Biochemist: The target is a DUF3135 domain-containing protein from Ramlibacter: MDRMHPDVRARYRVLQQEADFALWRAREGNHEMRSRLQAALRNEGPAPADPELQELRRLEADAEAKYRELRDFLRAEFERVPVA

The starting antibody Fv, numbered sequentially along each chain, is: VH: EVKLEESGGGLVQPGGSMKLSCAASGFTFSDYDMNWVRQSPEKGLEWVAEIGPKSKGSAIYYAESVKERFTILRDDSKSSVYLQMNSLRAEDTGIYYCSRDDNQPGPGSLFRMDVWGAGTTVTVSS VL: DIQMTQSPTSLSASVGETVTITCRTSENVLLFLTWYQQKQGKSPQVLVYNIFRLEDGVPSRFSGSGSGTQYSLKINSLQPEDFGTYYCQHDLLFPATFGGGTKLEIK

Computed backbone of the complex, before any changes:
């Protein structure tokens, strides 16, 4: 991390911001869905609908993909690049 | 049932060599990163080596403490990963686990060693 | 290398108590933080990955949290089967390093 070239550091920050935002969206959605499921178990509201659960899975998958891209970027920059 | 089974451990003198094997079953072995992790009372859990799937160029990584002494190998036709250990030292003593790391895209495939074998013990002692 | 420091090294607790185990890292490990449980004589098993996601089959009394350089595993309402050793691990950069472990014992 400390030996990161300024250009690489700038790109790292952009990728990190994108990944962090995607994670925040997924976690906010997860929190909302868990709250609604708990309320439904207490008969205090409807359970989440299938389209809402599918959207949460999409948000989670997006965050996962962005963090994988970020890790692959870091590994390529720090001499752990796979031999092709 | 996903399963990993290590073998090949035992007693060896310093400077000696030993080859560990790990047989996999219950999953598409060729899709996964495979690791060796060792455990000792002094150092706890210590990652040793990783070998990636063919689709990622079968990339190989080593811990600095074992680099140039250990060689990780995989044989997808036998669903097996191996660790050739040369120039063994007392500090290499421990339980050696193989594990898989699901580094593939998809649900629940995130960034963990989700399956471990039971381990095989290596003792380097004079 | 990214250093992983677990605290406490050991912890005694009674069934029904709530405990928290901490992992400090020398660098931000982003999402790539995993907690393992190891019972006596067994290999490690994943409990929590990606900081906060429970592995399938893990009871909801386990939870993970943290960001940056500090992460925690919380165990609510301890059960007899929860005693053992807990490890944190990062997998951001090579080498993937583990914390020193926290041994959780019955009081």
């Amino acid at each position: 991390m400390d030996r990161m070239h300024p250009d690489v550091r700038a790109r790292y920050r952009v990728l990190q911001q994108e990944a962090d935002f995607a994670l925040w969206r997924a976690r906010e959605g997860n929190h909302e869905m868990r709250s609604r499921l708990q309320a439904a178990l207490r008969n205090e509201g409807p359970a989440p609908a299938d389209p809402e659960l599918q959207e949460l899975r999409r948000l989670e998958a997006d965050a996962e993909a962005k963090y994988r891209e970020l890790r692959d970027f870091l590994r390529a920059e720090f001499e752990r690049v796979p031999v092709a | 049932e996903v399963k990993l089974e290590e073998s090949g451990g035992g007693l060896v003198q310093p400077g000696g060599s030993m080859k560990l094997s790990c047989a996999a079953s219950g999953f598409t072995f060729s899709d996964y990163d495979m690791n060796w992790v060792r455990q000792s009372p002094e150092k706890g859990l210590e990652w040793v080596a990783e070998i990636g799937p063919k689709s990622k160029g079968s990339a190989i990584y080593y811990a600095e403490s074992v680099k140039e002494r250990f060689t990780i190998l995989r044989d997808d036709s036998k669903s097996s990963v191996y660790l050739q250990m040369n120039s063994l030292r007392a500090e290499d003593t421990g339980i050696y686990y193989c594990s898989r790391d699901d580094n593939q895209p998809g649900p629940g495939s995130l960034f963990r060693m989700d399956v471990w074998g039971a381990g095989t013990t290596v003792t380097v002692s004079s | 290398d990214i250093q992983m420091t677990q605290s406490p090294t050991s912890l005694s607790a009674s069934v029904g108590e709530t405990v928290t185990i901490t992992c400090r890292t020398s660098e931000n490990v982003l999402l790539f933080l995993t907690w393992y449980q190891q019972k006596q004589g067994k290999s490690p098993q994943v409990l929590v990955y990606n900081i906060f996601r429970l592995e399938d089959g893990v009871p909801s009394r386990f939870s993970g949290s943290g960001s940056g350089t500090q992460y925690s595993l919380k165990i609510n309402s301890l059960q007899p089967e929860d005693f053992g050793t807990y490890y944190c691990q990062h997998d951001l950069l090579f080498p993937a390093t583990f914390g020193g472990g926290t041994k959780l014992e019955i009081k």

Structural biologist: All structures and binding effects here are computed predictions, not measurements.

Biochemist: Light-chain D91 forms salt bridges and backbone hydrogen bonds with target R71 and R75. What does D91N do?

Structural biologist: Predicted binding is essentially unchanged, so the starting design remains the parent. Asparagine keeps the backbone bonds and hydrogen-bonds to target R75, suggesting the charge is dispensable.

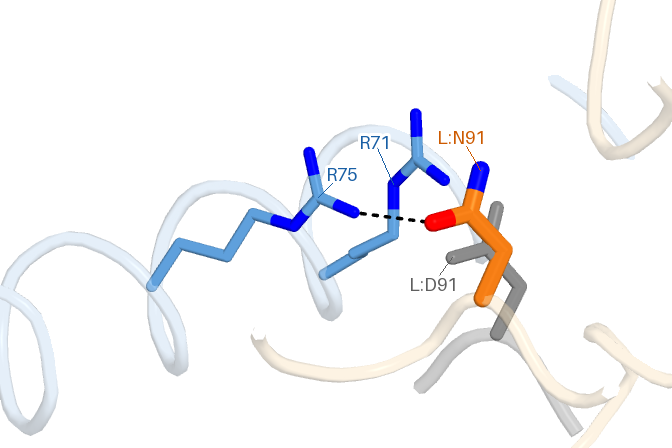
Light-chain D91N beside target R71 and R75, with the old side chain gray, the new orange and target residues blue. Only one of the repeated predictions is pictured each time, with dashes for its possible hydrogen bonds; only those that persist from model to model count as bonds in the text.

Biochemist: Light-chain F32 rests against target Y67 and R71. What about F32D?

Structural biologist: It is expected to reduce affinity. No reliable pose emerges, but aspartate probably cannot replace the ring's packing, even beside an arginine.

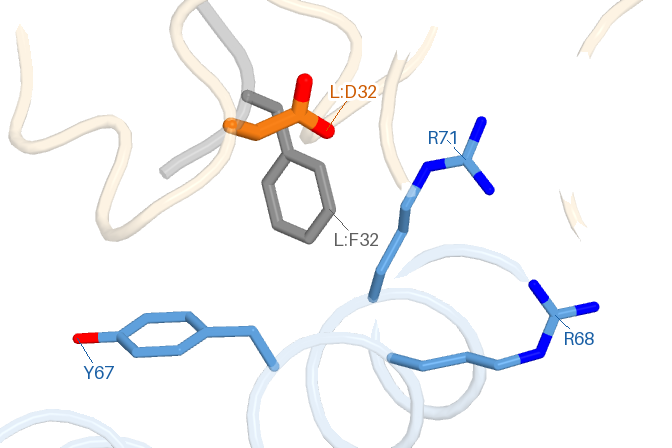
Light-chain F32D with target Y67 and R71.

Biochemist: And heavy-chain N103D, where asparagine only grazes target R68?

Structural biologist: Predicted binding is improved, and this design becomes the parent. Aspartate forms salt bridges with target R68 and R71, likely outweighing a lost bridge between light-chain R53 and target E60.

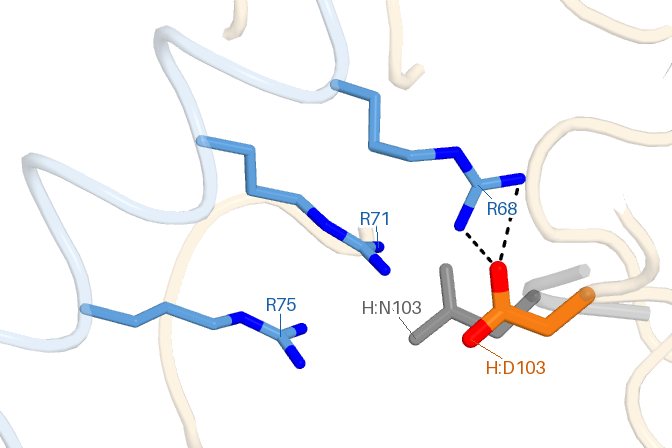
Heavy-chain N103D with target R68 and R71.

Biochemist: Light-chain L92 and L93 contact target M1, L74 and R75. How do L92G and L93P fare together?

Structural biologist: Predicted binding is sharply reduced, and the pose is uncertain. Lost hydrophobic packing or an altered loop backbone could be responsible.

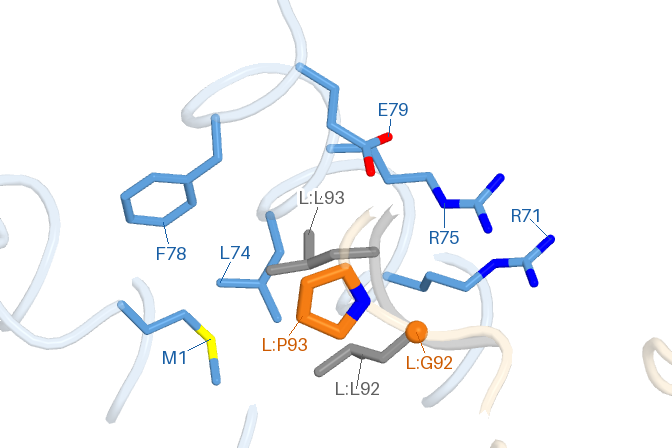
Light-chain L92G and L93P, overlaid on the parent's pose, with target M1, L74 and R75.

Biochemist: Heavy-chain F111 lies against target R68 and R71, and light-chain F52 against target R27. What of F111E with F52A?

Structural biologist: Expected affinity falls, with no dependable pose. Both edits remove rings that probably pack usefully along arginines, though their effects cannot be separated.

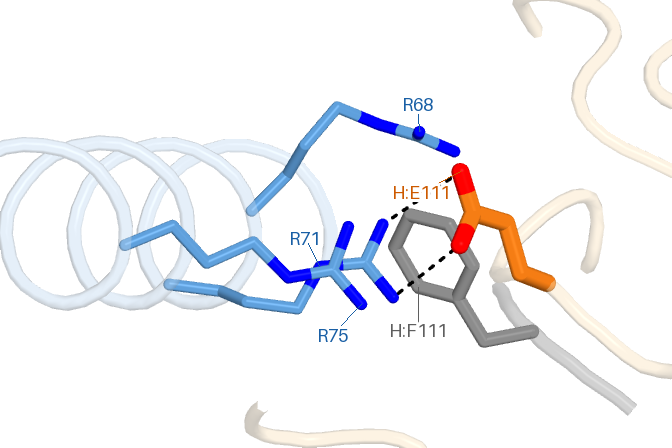
Heavy-chain F111E with target R68 and R71.

Biochemist: Light-chain L30 touches target Y67 and L70. What happens with L30Y?

Structural biologist: It is expected to enhance affinity and is carried forward. Tyrosine keeps those contacts and hydrogen-bonds to target Y12 and Q16, apparently suiting a hydrophobic patch with a polar rim.

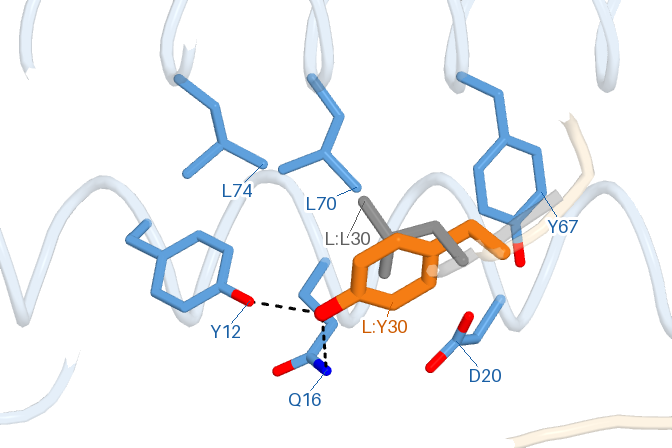
Light-chain L30Y with target Y12, Q16, Y67 and L70.

Biochemist: Heavy-chain G108 brushes target E64, while light-chain L93 sits against target L74 and R75. What about G108P with L93W?

Structural biologist: Predicted binding is greatly reduced, and the binder cannot be placed confidently. Proline may distort its loop, or tryptophan may be too bulky.

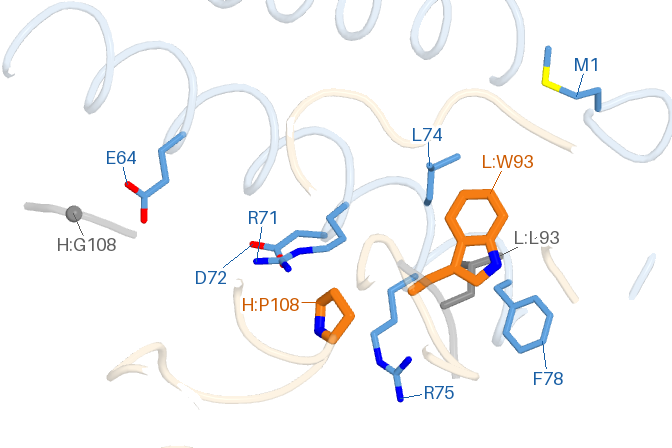
Heavy-chain G108P and light-chain L93W with target E64, L74 and R75.

Biochemist: And light-chain F52Q alone, replacing the ring against target R27?

Structural biologist: That reduces predicted binding. Glutamine finds no lasting contact, suggesting this arginine favors an aromatic face over a flexible polar chain.

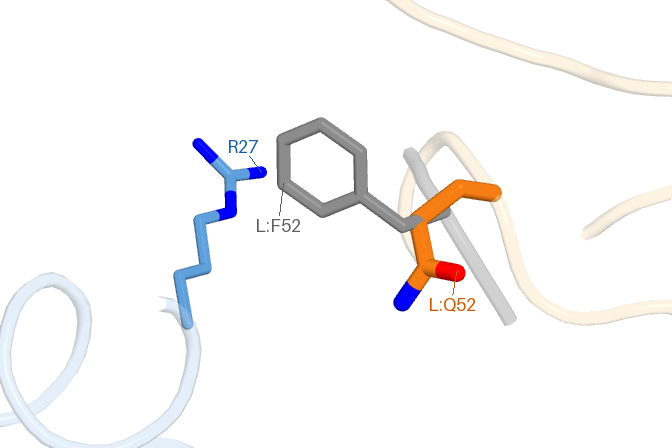
Light-chain F52Q with target R27.

Biochemist: Light-chain Y30 hydrogen-bonds to target Y12 and Q16, and light-chain L92 lies against target R71 and L74. What do Y30F and L92Q do?

Structural biologist: Expected affinity drops steeply. Without a trustworthy pose, I can only suspect the missing hydroxyl, the lost leucine packing, or both.

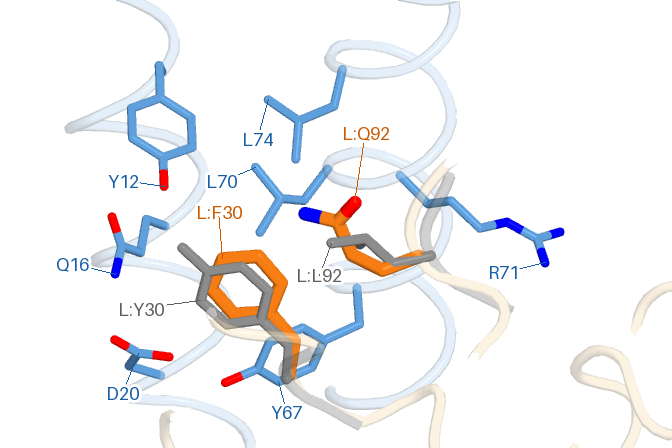
Light-chain Y30F and L92Q with target Y12, Q16, R71 and L74.

Biochemist: Heavy-chain R112 has no consistent target contact, and light-chain F52 still meets target R27. How about R112A with F52Y?

Structural biologist: Predicted binding is improved, giving a new parent. Tyrosine reaches target N30 as well as R27, and light-chain G66 gains a backbone hydrogen bond to that arginine. The broader contact may help, but R112A could contribute too.

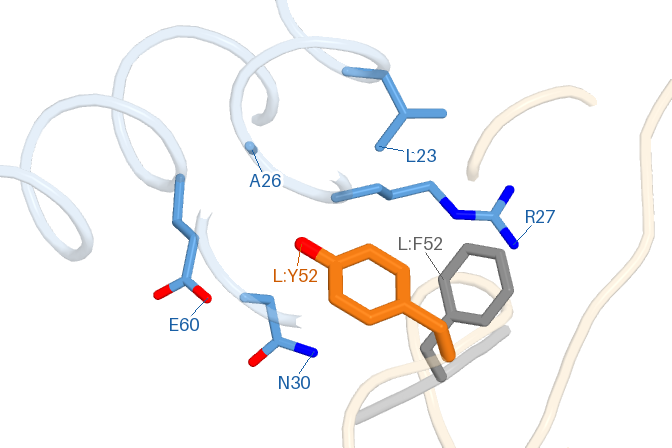
Light-chain F52Y with target R27 and N30.

Biochemist: Heavy-chain G108 now makes a backbone hydrogen bond to target E64, and heavy-chain F111 covers target R68 and R71. What about G108R with F111I?

Structural biologist: The pair is expected to reduce affinity greatly. Arginine only skims target E64 and isoleucine makes no stable contact, so either lost interaction could matter.

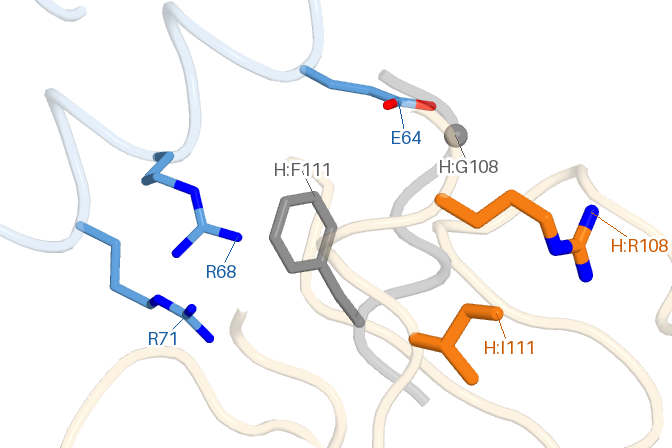
Heavy-chain G108R and F111I with target E64, R68 and R71.

Biochemist: Heavy-chain L110 now lacks a regular contact, light-chain L31 touches target L23, E64 and Y67, and light-chain D91 bridges target R71 and R75. What of L110R, L31I and D91N together?

Structural biologist: Predicted binding is improved, and all three are kept. The new arginine has no regular contact either, isoleucine retains target L23 and Y67, and asparagine hydrogen-bonds to target R75. Heavy-chain P107 gains packing against target E60 and A61, so loop adjustment may help, but no single edit can be credited.

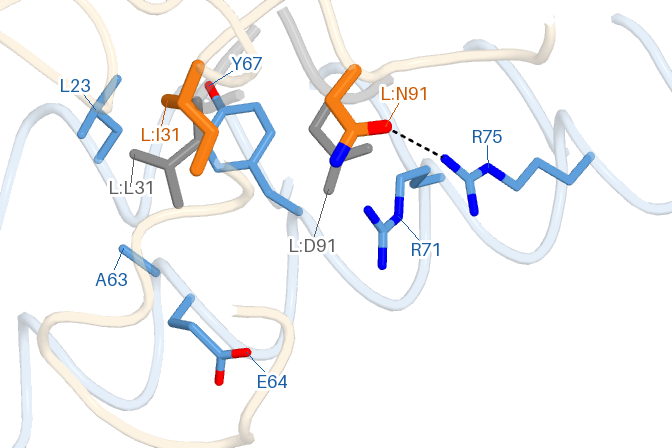
Light-chain L31I and D91N with target L23, Y67, R71 and R75.

Biochemist: Heavy-chain D101 has no persistent target contact, while light-chain Y30 engages target Y12, Q16, Y67 and L70. How do D101E and Y30H fare?

Structural biologist: They are expected to enhance affinity, and this design becomes the parent. Histidine packs against all four and keeps the hydrogen bond to target Y12, though not Q16. Heavy-chain G108 and S109 gain backbone bonds to target E64. Either region might explain the gain.

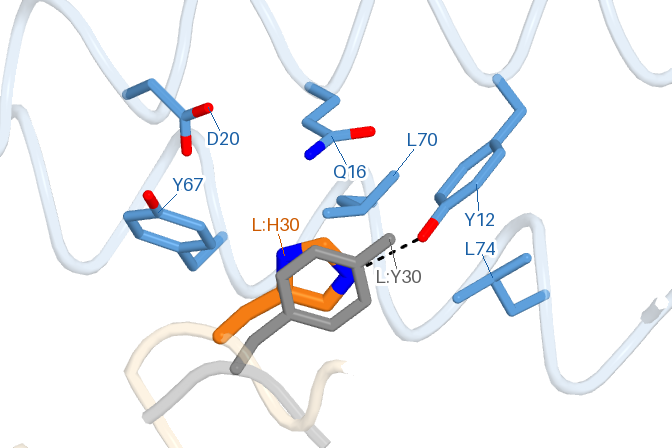
Light-chain Y30H with target Y12, Q16, Y67 and L70.

Biochemist: Heavy-chain S109 hydrogen-bonds to target E64 and R68, and light-chain Y52 leans on target R27 and N30. What about S109F with Y52T?

Structural biologist: Predicted binding is strongly reduced, and the pose shifts. Phenylalanine settles against target L23, E60, A63 and E64, and threonine hydrogen-bonds to target R27. These apparently cannot replace the serine's bonds and the tyrosine's ring.

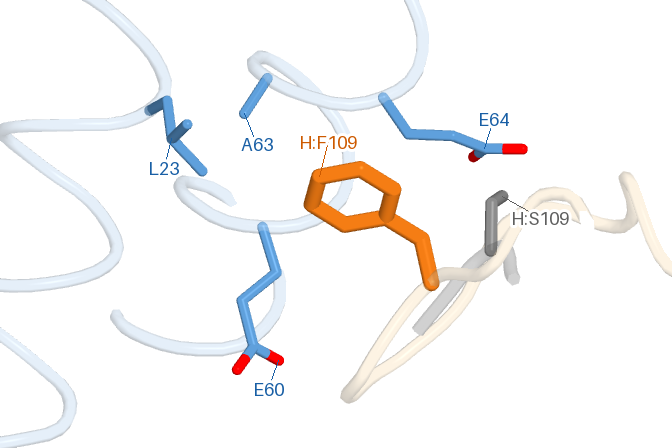
Heavy-chain S109F with target L23, E60, A63 and E64, the parent overlaid on the new pose.

Biochemist: Light-chain H30 hydrogen-bonds to target Y12, and light-chain N50 scarcely reaches target E64. And H30F with N50L?

Structural biologist: Expected affinity is reduced. Phenylalanine preserves the packing but loses the hydrogen bond, a plausible cause, although the leucine, which holds no contact, may share responsibility.

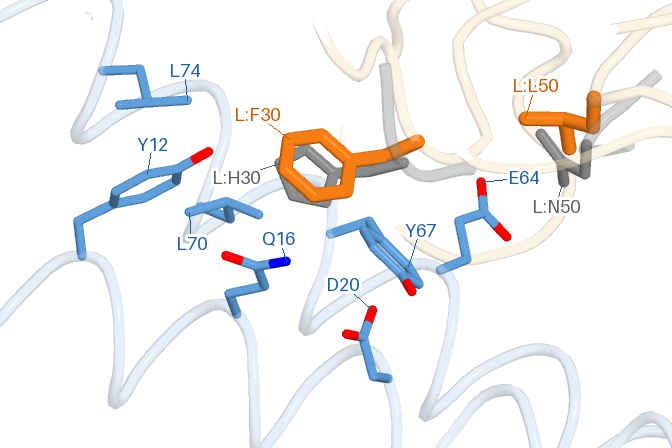
Light-chain H30F and N50L with target Y12, Q16, E64 and Y67.

Biochemist: Heavy-chain G108 has its backbone bond to target E64, and light-chain L92 its packing against target R71 and L74. What do G108E and L92F do?

Structural biologist: Predicted binding is about the same, so the parent stays. Phenylalanine additionally reaches target M1 and L70, while glutamate loses the backbone bond. The effects may cancel, or both may be small.

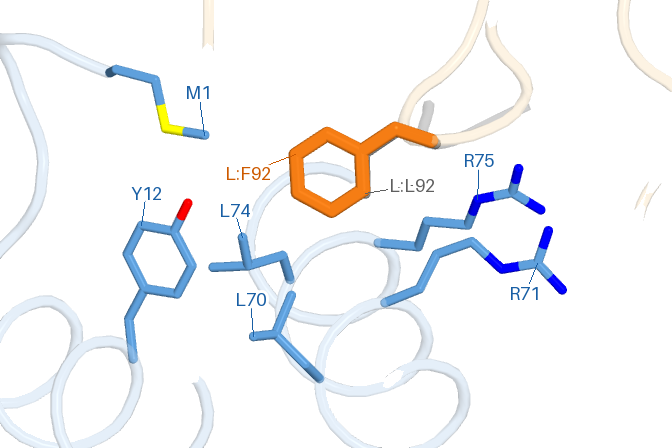
Light-chain L92F with target M1, L70, R71 and L74.

Biochemist: Heavy-chain P105 grazes target R68, light-chain E27 brushes target M1, and light-chain L93 rests on target L74 and R75. What about P105W, E27Y and L93Q?

Structural biologist: A large loss of affinity is predicted, with no reliable pose. Losing the leucine's packing is a plausible cause, but either new ring could also interfere.

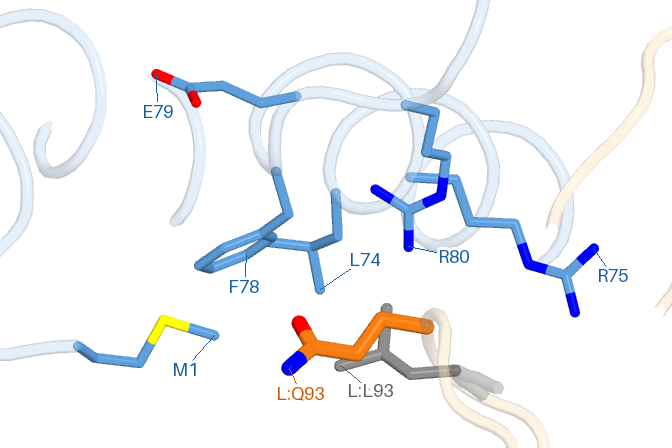
Light-chain L93Q with target M1, L74 and R75.

Biochemist: Heavy-chain Q104 and G108 make backbone hydrogen bonds to target R68 and E64, respectively. How about Q104N with G108A?

Structural biologist: Predicted binding is roughly unchanged, and neither edit is kept. Asparagine preserves its bond, while alanine loses the other, suggesting that one is not essential.

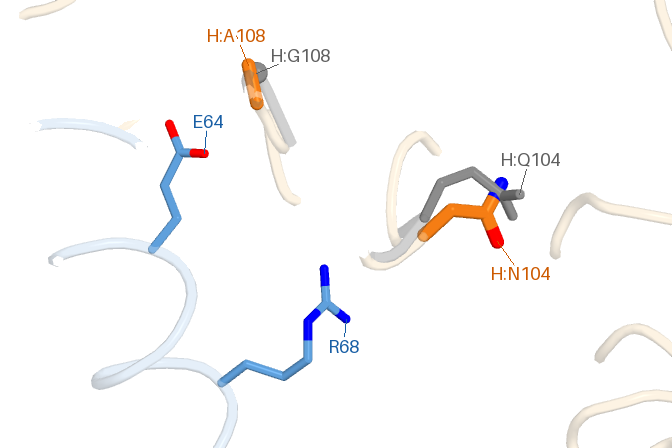
Heavy-chain Q104N and G108A with target E64 and R68.

Biochemist: Which design is best overall?

Structural biologist: The current parent, with heavy-chain D101E, N103D, L110R and R112A, and light-chain L30H, L31I, F52Y and D91N. Its modelled interface is confident, and predicted binding is greatly improved over the start.

Its sequence is: VH: EVKLEESGGGLVQPGGSMKLSCAASGFTFSDYDMNWVRQSPEKGLEWVAEIGPKSKGSAIYYAESVKERFTILRDDSKSSVYLQMNSLRAEDTGIYYCSREDDQPGPGSRFAMDVWGAGTTVTVSS VL: DIQMTQSPTSLSASVGETVTITCRTSENVHIFLTWYQQKQGKSPQVLVYNIYRLEDGVPSRFSGSGSGTQYSLKINSLQPEDFGTYYCQHNLLFPATFGGGTKLEIK

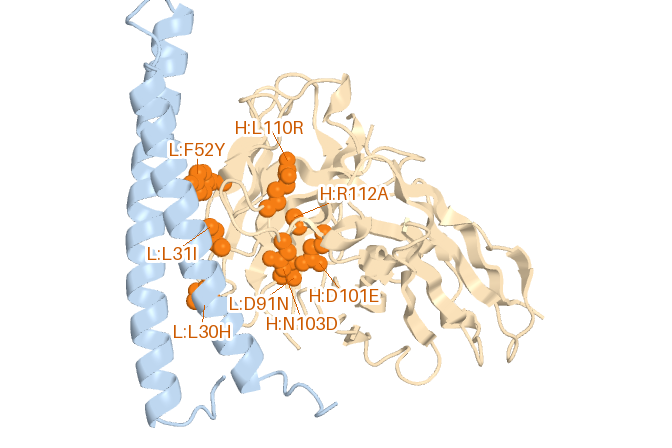
The final complex, with the target pale blue, the binder pale orange and side chains differing from the start as orange spheres.

Biochemist: What does this target want from a binder?

Structural biologist: The predictions favor meeting its helical arginines with both charge and rings: an aspartate at heavy-chain 103 for target R68 and R71, phenylalanines nearby at heavy-chain 111 and light-chain 32, and an aromatic at light-chain 52 for target R27. Light-chain 91 can be neutral and polar.

They also favor a hydrogen-bonding ring at light-chain 30, reaching target Y12. With evidence only from combined edits, they lean toward an aliphatic residue at light-chain 31, leucine or phenylalanine at light-chain 92, leucine at light-chain 93 and serine at heavy-chain 109. They argue against trading interface rings for acidic or smaller side chains, or replacing the hydrophobic residues beside target L74 with glutamine, glycine or proline.